# An antibody Fv against a bacterial SH3 domain-containing protein

The starting design is an antibody Fv modelled against an SH3 domain-containing protein from Ktedonobacterales. Its heavy-chain loops lie across the target's strands and their connecting loops, while its light chain mainly meets a neighboring loop.

Target: MNRPQADPRRTCHVTKDYQASSPDPISVEAYESFAVSEKRSAWEDNPAWIWVWCTDQRGKSGWMPKNIIHMDADTKVGMTSSAYNAIELTVTVGQKLTIEHEESGWYWCYDQLGNHGWVPISHVLILS

Starting design: VH: QVQLQQSGPRLVRPSQTLSLTCAISGDSVKKIEAIQSWIRQSPSRGLEWLGRTLYIDKWNNKYAVSVESRITVNPDTSRNQFTLQLNSVTPEDTALYYCARIDGEDIKEGVFDYWGQGTLVTVSS VL: QSALTQPASVSGSPGQSITISCTGTSSDIGRGYYVHWYQQHPDKAPKVLLYEDSKRASGVSSRFSGSKSGNTASLTISGLQAEDQADYHCQSYGSPDDYVFGGGTKLTVL

Folding the sequences together gives this model.
């Protein structure tokens, strides 16, 4: 009970380059209100991997997983129960990453410099 | 077919307040995530963003540092418009003023899709 | 307040290609923010030409292309035509003012 429970961290290496699309996209704290648009995208045409175009109180936009959004349908105001940042990692083939969690076809990863961001699952191969 | 129609005086004396109005047709000023802005254009400085208003669950305003002490952008939902007030004007505020809008339902980040027709405002004694 | 740097003017003959540069800093283009381009004919409001570095707005000819590297974005117009004579403005997101524009480039078609 007194020691932190070690979470087995999966590692992966990049098998295909990915260039991050925006350096400062939508970023919200838990329960912070944001706008939810009508625009949807199914990542890799997978109907379970639906992303929604949203805008935060700064006016910055980005894709959010539909699965984490709690939305008032009448007002189109959304919120999440945990913080969310849409930032992506720019990665190159052979780079090693640590996976923190998975959502809708993407991994939330950090690199060896401590930068965090989303990387497509299809662009990496699990090592551990 | 969103359209932005501007109105306001074309001549303002130094030290007075410049007030312009942008009326929106074809959509709401209160449309969630849409960003309504004022941008001005002069030969010496080109296009210059001045400020915007954004509605999500409340109105959120932000202004360019160069004018933030003198500017107010006010939405008016009942008339479906938004206004610019720029206080204490000088001849350097002489410019062609545009209202512009970023469409909230477009996935294009930070692109001004709709522009008013422009209002040339001269600040002169 | 920072502005993006564009040449004041560029000229070309019909059929030629020209390039207009747009140079920013590490707080805007150099941070990786998207660059958008607007075309403005005399006495008209600006109109979106390219967005998100290289994507063409609806109805824009494939003669218009865009690229970005480091702090600099470029607009290239191939097969120059008389109707391309206009002012061209680049725009990015940045600090502190959210939206930053270039000074504008007047394109003359000779």
């Amino acid at each position: 009970m007194n020691r932190p429970q070690a979470d087995p961290r999966r590692t992966c290496h990049v098998t295909k380059d990915y260039q991050a699309s925006s350096p400062d996209p939508i970023s919200v704290e838990a329960y912070e209100s944001f706008a939810v648009s009508e625009k949807r995208s199914a990542w890799e045409d997978n109907p379970a991997w639906i992303w929604v175009w949203c805008t935060d109180q700064r006016g910055k936009s980005g894709w959010m997983p539909k699965n984490i959004i709690h939305m008032d349908a009448d007002t189109k105001v959304g919120m999440t129960s945990s913080a969310y940042n849409a930032i992506e990692l720019t990665v190159t083939v052979g780079q090693k990453l640590t996976i923190e969690h998975e959502e809708s076809g993407w991994y939330w990863c950090y690199d060896q410099l401590g930068n965090h961001g989303w990387v497509p699952i299809s662009h990496v191969l699990i090592l551990s | 077919q969103v359209q932005l129609q501007q109105s306001g005086p074309r001549l303002v004396r130094p030290s007075q307040t410049l007030s312009l109005t942008c009326a929106i047709s074809g959509d709401s000023v209160k449309k969630i995530e849409a960003i309504q802005s004022w941008i001005r254009q002069s030969p010496s400085r080109g296009l210059e963003w001045l400020g915007r208003t954004l509605y999500i669950d409340k109105w959120n305003n932000k202004y360019a540092v160069s004018v933030e002490s003198r500017i107010t952008v006010n939405p008016d939902t009942s008339r479906n418009q938004f206004t610019l007030q720029l206080n204490s004007v000088t001849p350097e505020d002489t410019a062609l003023y545009y209202c512009a809008r970023i469409d909230g339902e477009d996935i294009k980040e930070g692109v001004f899709d709709y522009w008013g027709q422009g209002t040339l405002v001269t600040v002169s004694s | 307040q920072s502005a993006l740097t564009q040449p004041a003017s560029v000229s070309g003959s019909p059929g030629q290609s020209i390039t207009i540069s747009c140079t920013g800093t590490s707080s805007d283009i150099g941070r990786g923010y998207y660059v958008h381009w607007y075309q403005q004919h005399p006495d008209k409001a600006p109109k979106v030409l390219l967005y998100e570095d290289s994507k063409r707005a609806s109805g824009v000819s494939s003669r218009f292309s865009g690229s970005k590297s480091g702090n600099t974005a470029s607009l290239t117009i191939s097969g120059l035509q008389a109707e391309d004579q206009a002012d061209y403005h680049c725009q990015s997101y940045g600090s502190p003012d959210d939206y930053v524009f270039g000074g504008g480039t007047k394109l003359t078609v000779l």

Every structure and outcome here is computed: a prediction of the interface judges each step, and nothing is measured in an assay. Numbering runs sequentially along each chain and follows no antibody scheme.

Heavy CDR-H1 and CDR-H2 cover the target around Ala35 and Gln57. CDR-H3 reaches target Trp53, Trp63 and Lys60, and light CDR-L1 follows the target loop from Ser21 to Asp24. Each step makes one substitution in the current lead, which at first is the starting design.

## The CDR-H2 loop

Heavy Leu54 only grazes the target from Asp56 to Gly59. What does L54N do in so lightly engaged a spot? The modelled interface deteriorates, and leucine stays. The variant has no reliable pose, so contacts cannot explain the result, though leucine may help support the loop's shape.

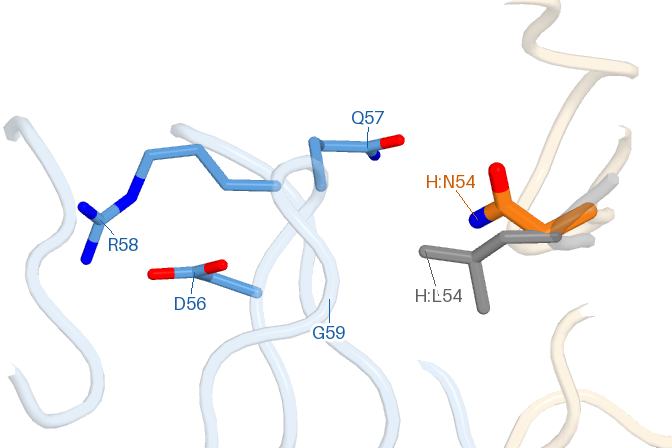
Heavy L54N beside target Asp56, Gln57, Arg58 and Gly59, with the old side chain gray, the new one orange and target residues blue. Each close-up shows one of several predicted models, with close polar atoms joined by dashes; the text counts only contacts that most of the models share.

Heavy Ile56 rests against target Phe34, Ala35, Asp56 and Gln57. How does this patch take to a ring, as in I56H? The substitution is predicted to impair binding and is dropped. The Fv cannot be placed with confidence, but a flat, polar ring plausibly fits the patch less well than a branched hydrocarbon.

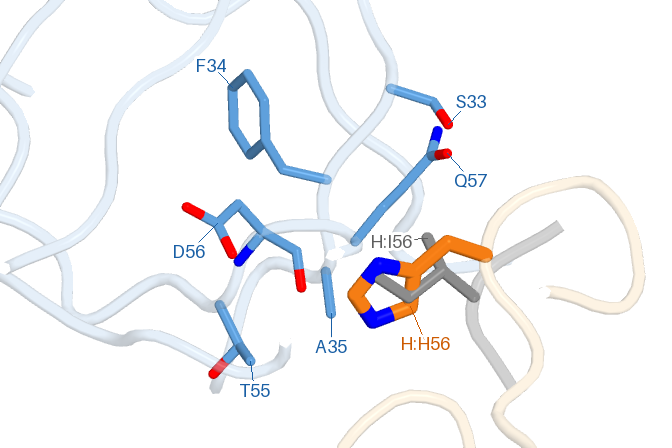
Heavy I56H among target Ser33, Phe34, Ala35, Thr55, Asp56 and Gln57.

Heavy Asn60 hydrogen-bonds to target Gln57. What if N60T offers a hydroxyl in place of the amide? Again the modelled interface deteriorates, so asparagine remains. No dependable pose emerges; perhaps threonine lacks the reach to keep that bond.

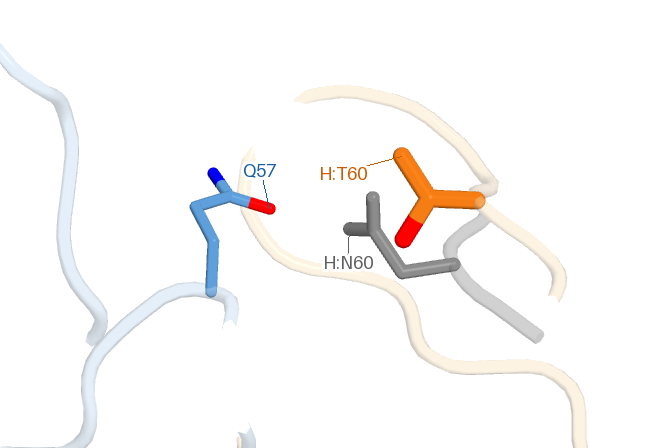
Heavy N60T next to target Gln57.

## CDR-H3 and CDR-L1

Heavy Gly104, in CDR-H3, just brushes target Trp53. What happens when G104T gives it a side chain? The modelled interface improves, and this variant becomes the current lead. Thr104 makes a backbone hydrogen bond with target Trp53 and another hydrogen bond with Thr55. These probably fasten the loop to the strand, and replacing a flexible glycine may steady it further.

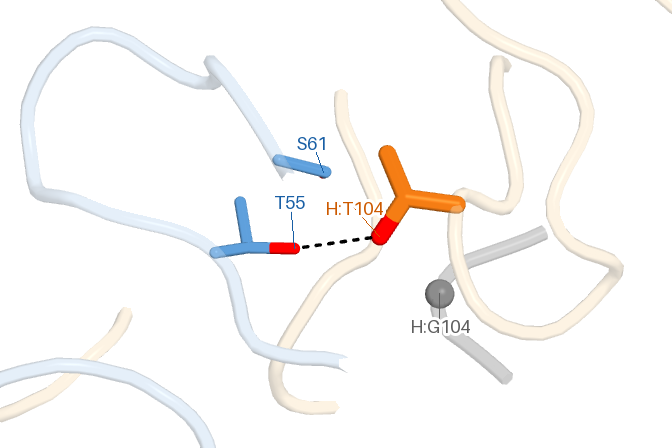
Heavy G104T with target Thr55 and Ser61.

In the current lead, light Arg31 of CDR-L1 forms a salt bridge with target Asp24. How does R31Y, trading charge for an aromatic ring, compare? It is predicted to improve binding and is carried forward. Tyr31 lies against target Pro23. Aromatic rings pair well with proline, and that contact may be worth more than a salt bridge competing with water.

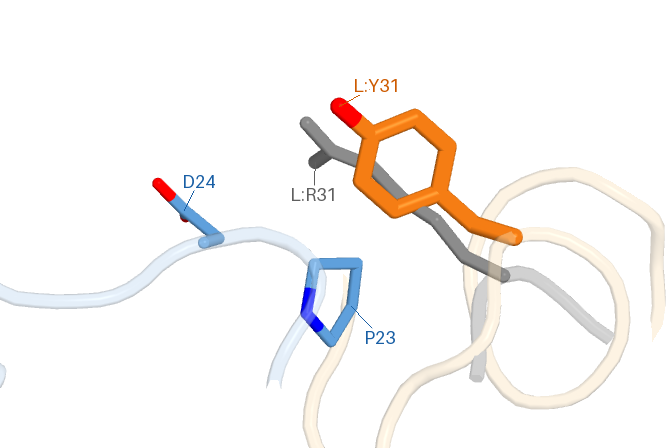
Light R31Y beside target Pro23 and Asp24.

## Around target Gln57 and Asp24

Heavy Ile56 now touches target Ser33 as well as Phe34, Ala35, Asp56 and Gln57. What follows from I56T, which keeps the branching in a smaller, more polar side chain? The modelled interface deteriorates sharply, and the current lead stands. Without a trustworthy pose the reason is uncertain, but branching alone seems unable to replace nonpolar bulk.

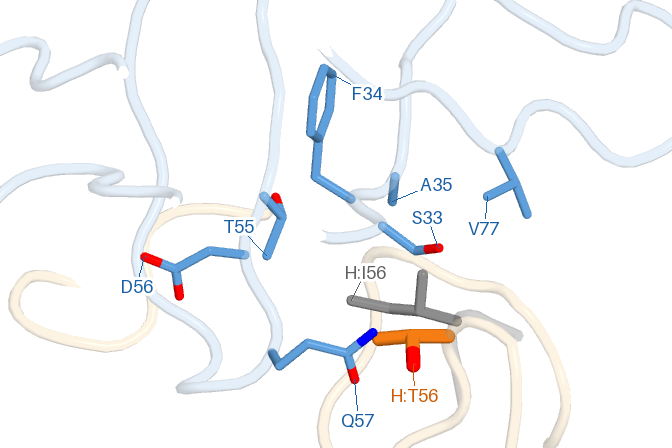
Heavy I56T laid onto the earlier design's pose, near target Ser33 to Ala35, Thr55 to Gln57, and Val77.

Next door, heavy Asp57 hydrogen-bonds to target Ser33 and Gln57 and leans on Val77. Which way does the hydrophobic substitution D57F tip the balance? It is predicted to impair binding and is set aside. Phenylalanine keeps the Val77 contact but makes neither bond, and heavy Leu54 and Asn60 also lose contacts with target Gln57. New contacts from heavy Arg52 and Glu105 apparently do not repay the loss of this polar network.

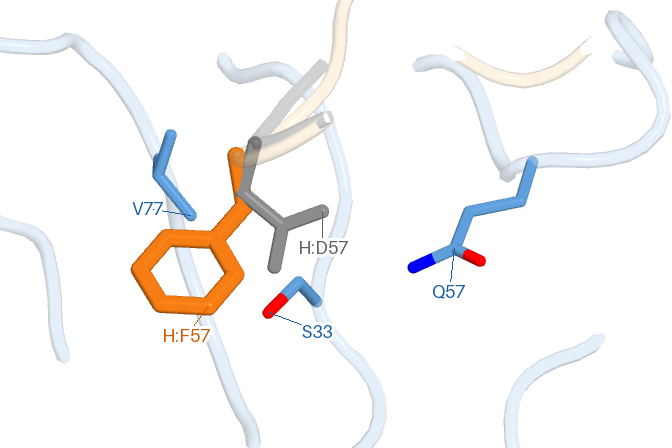
Heavy D57F with target Ser33, Gln57 and Val77.

In CDR-L1, light Tyr33 sits against target Pro23 and Asp24 and hydrogen-bonds to the latter. What does Y33R do by bringing a positive charge to that acid? The modelled interface deteriorates greatly, so tyrosine is retained. Arginine does form a salt bridge with Asp24, but it gives up Pro23 and comes close to target Lys60. Lost ring packing and repulsion between like charges probably outweigh the new pairing.

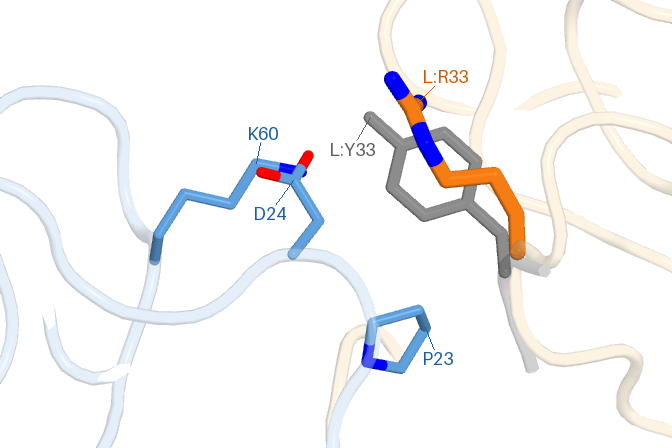
Light Y33R among target Pro23, Asp24 and Lys60.

Back at heavy Ile56, the target neighbors include polar Ser33, Asp56 and Gln57. How does an amide fare among them, with I56N? This step is predicted to impair binding severely and is not kept. It yields no reliable pose to inspect, but together with histidine and threonine it suggests that the site favors a nonpolar side chain despite those neighbors.

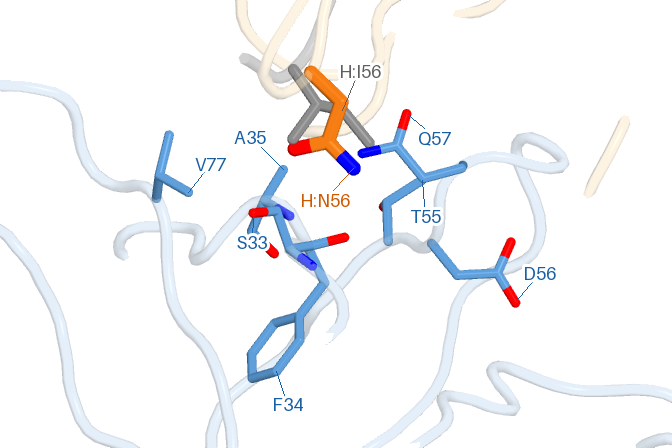
Heavy I56N laid onto the earlier design's pose, near target Ser33 to Ala35, Thr55 to Gln57, and Val77.

## The surface under CDR-H3 and CDR-H1

Heavy Ile107, in CDR-H3, nestles against target Lys39, Trp53 and Trp63. What comes of offering the lysine an acid through I107D? The modelled interface deteriorates, leaving isoleucine in place. Aspartate forms the salt bridge but loses both tryptophans, and light Tyr31 slips off target Pro23. Covering the aromatic surface appears to matter more than pairing the charge.

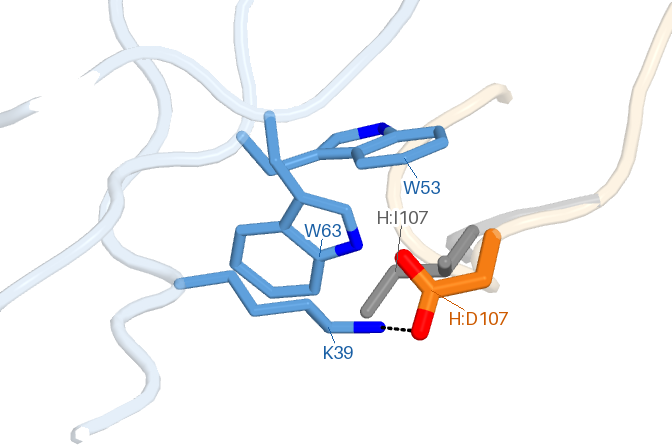
Heavy I107D with target Lys39, Trp53 and Trp63.

Heavy Ile35, in CDR-H1, touches target Gly59. How much difference does one carbon make, as in I35V? The substitution is predicted to impair binding strongly and is discarded. Valine holds no lasting target contact, while heavy Glu33 loses target Ser37 and light Tyr31 loses Pro23. Glycine has no side chain to meet a partner halfway, so isoleucine's reach may help seat the whole Fv.

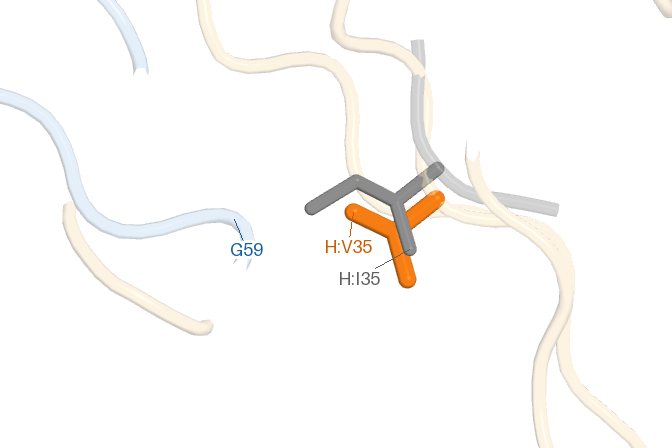
Heavy I35V opposite target Gly59.

In the same loop, heavy Glu33 lies against target Ser37 and hydrogen-bonds to its backbone. What happens when E33T makes this residue short and neutral? The modelled interface improves greatly, giving a new current lead. Thr33 still touches Ser37, though without the bond. Meanwhile heavy Ile56 gains target Val77, and heavy Glu105 meets target Ser37 and bonds to the backbone of Glu38. The benefit seems indirect: removing a long, charged side chain may let the neighboring loops settle closer.

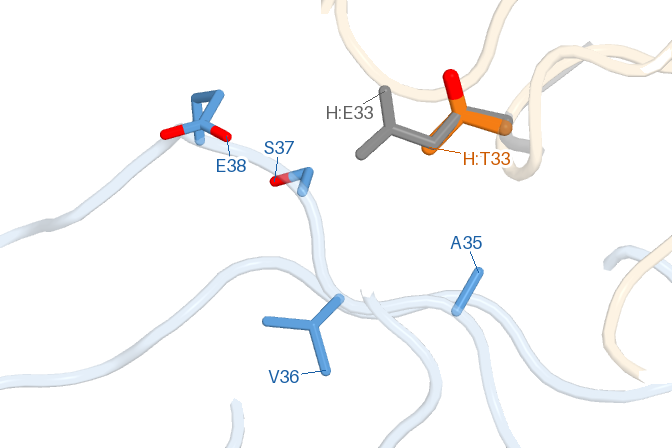
Heavy E33T along target Ala35, Val36, Ser37 and Glu38.

## Around target Ser21 and Phe34

Light Tyr34, in CDR-L1, hydrogen-bonds to the backbone of target Ser21. What does removing its hydroxyl with Y34F change? Predicted binding is essentially unchanged, and the current lead keeps tyrosine. Phenylalanine rests on target Ser22 instead, while light Tyr31 loses its Pro23 contact. Either the bond contributes little or the new packing offsets the losses.

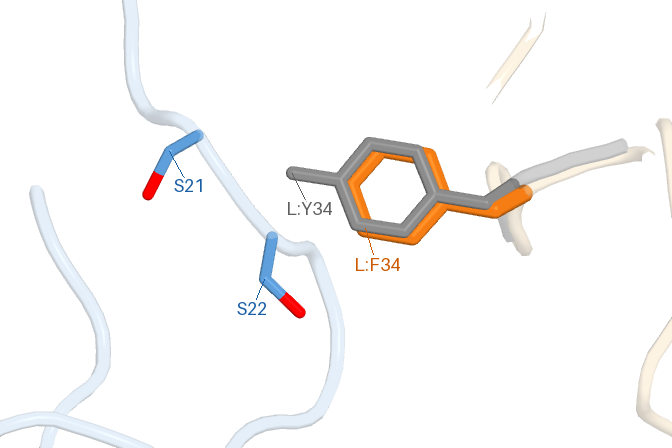
Light Y34F beside target Ser21 and Ser22.

Heavy Ile56 now contacts target Ser33, Phe34, Ala35, Asp56, Gln57 and Val77. How does I56L fare, keeping size and hydrophobicity but moving the branch? The modelled interface deteriorates, and isoleucine stays. Leucine keeps most of the patch but loses target Asp56, and heavy Asp57 loses its packing against target Ser33 and its bond to Gln57. Shape therefore seems to matter here along with nonpolar character.

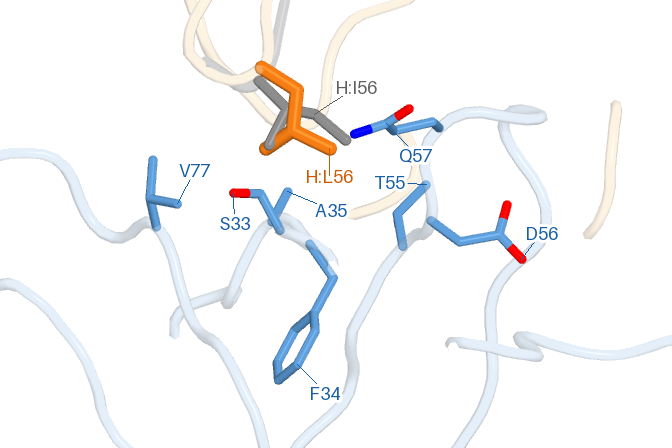
Heavy I56L near target Ser33 to Ala35, Thr55 to Gln57, and Val77.

## The whole interface

The best design of the series carries heavy E33T, heavy G104T and light R31Y. Its interface is modelled with confidence, and together these substitutions are predicted to improve binding greatly over the start.

Final design: VH: QVQLQQSGPRLVRPSQTLSLTCAISGDSVKKITAIQSWIRQSPSRGLEWLGRTLYIDKWNNKYAVSVESRITVNPDTSRNQFTLQLNSVTPEDTALYYCARIDTEDIKEGVFDYWGQGTLVTVSS VL: QSALTQPASVSGSPGQSITISCTGTSSDIGYGYYVHWYQQHPDKAPKVLLYEDSKRASGVSSRFSGSKSGNTASLTISGLQAEDQADYHCQSYGSPDDYVFGGGTKLTVL

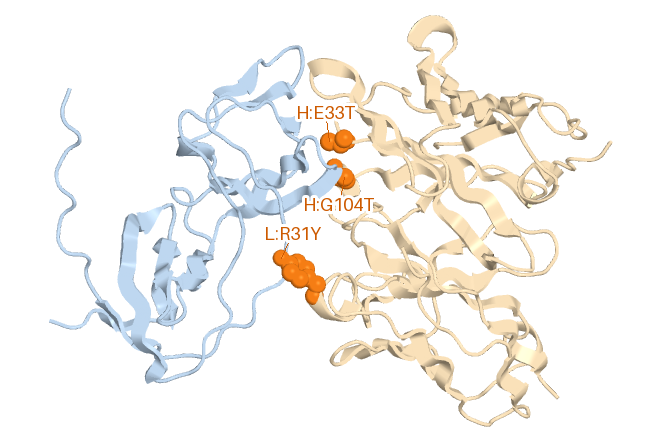
The final complex, with the target pale blue, the binder pale orange and side chains that differ from the start as orange spheres.

What does this target want from a binder? On the heavy chain, the predictions favor isoleucine at 56 for the patch around target Phe34 and Ala35, at 35 to reach Gly59, and at 107 to cover Trp53 and Trp63. They also favor a compact, neutral residue at heavy 33 and short hydrogen-bonding side chains nearby: heavy Thr104 for target Thr55, and heavy Asp57 for target Ser33 and Gln57. Heavy Leu54 and Asn60 each fare better than the one alternative tried.

On the light chain, the predictions favor tyrosine rings at 31 and 33 against target Pro23, while position 34 accepts tyrosine or phenylalanine. They weigh against shortening or reshaping the interface isoleucines, making them polar, or giving up packing on the target's proline and tryptophans for a salt bridge.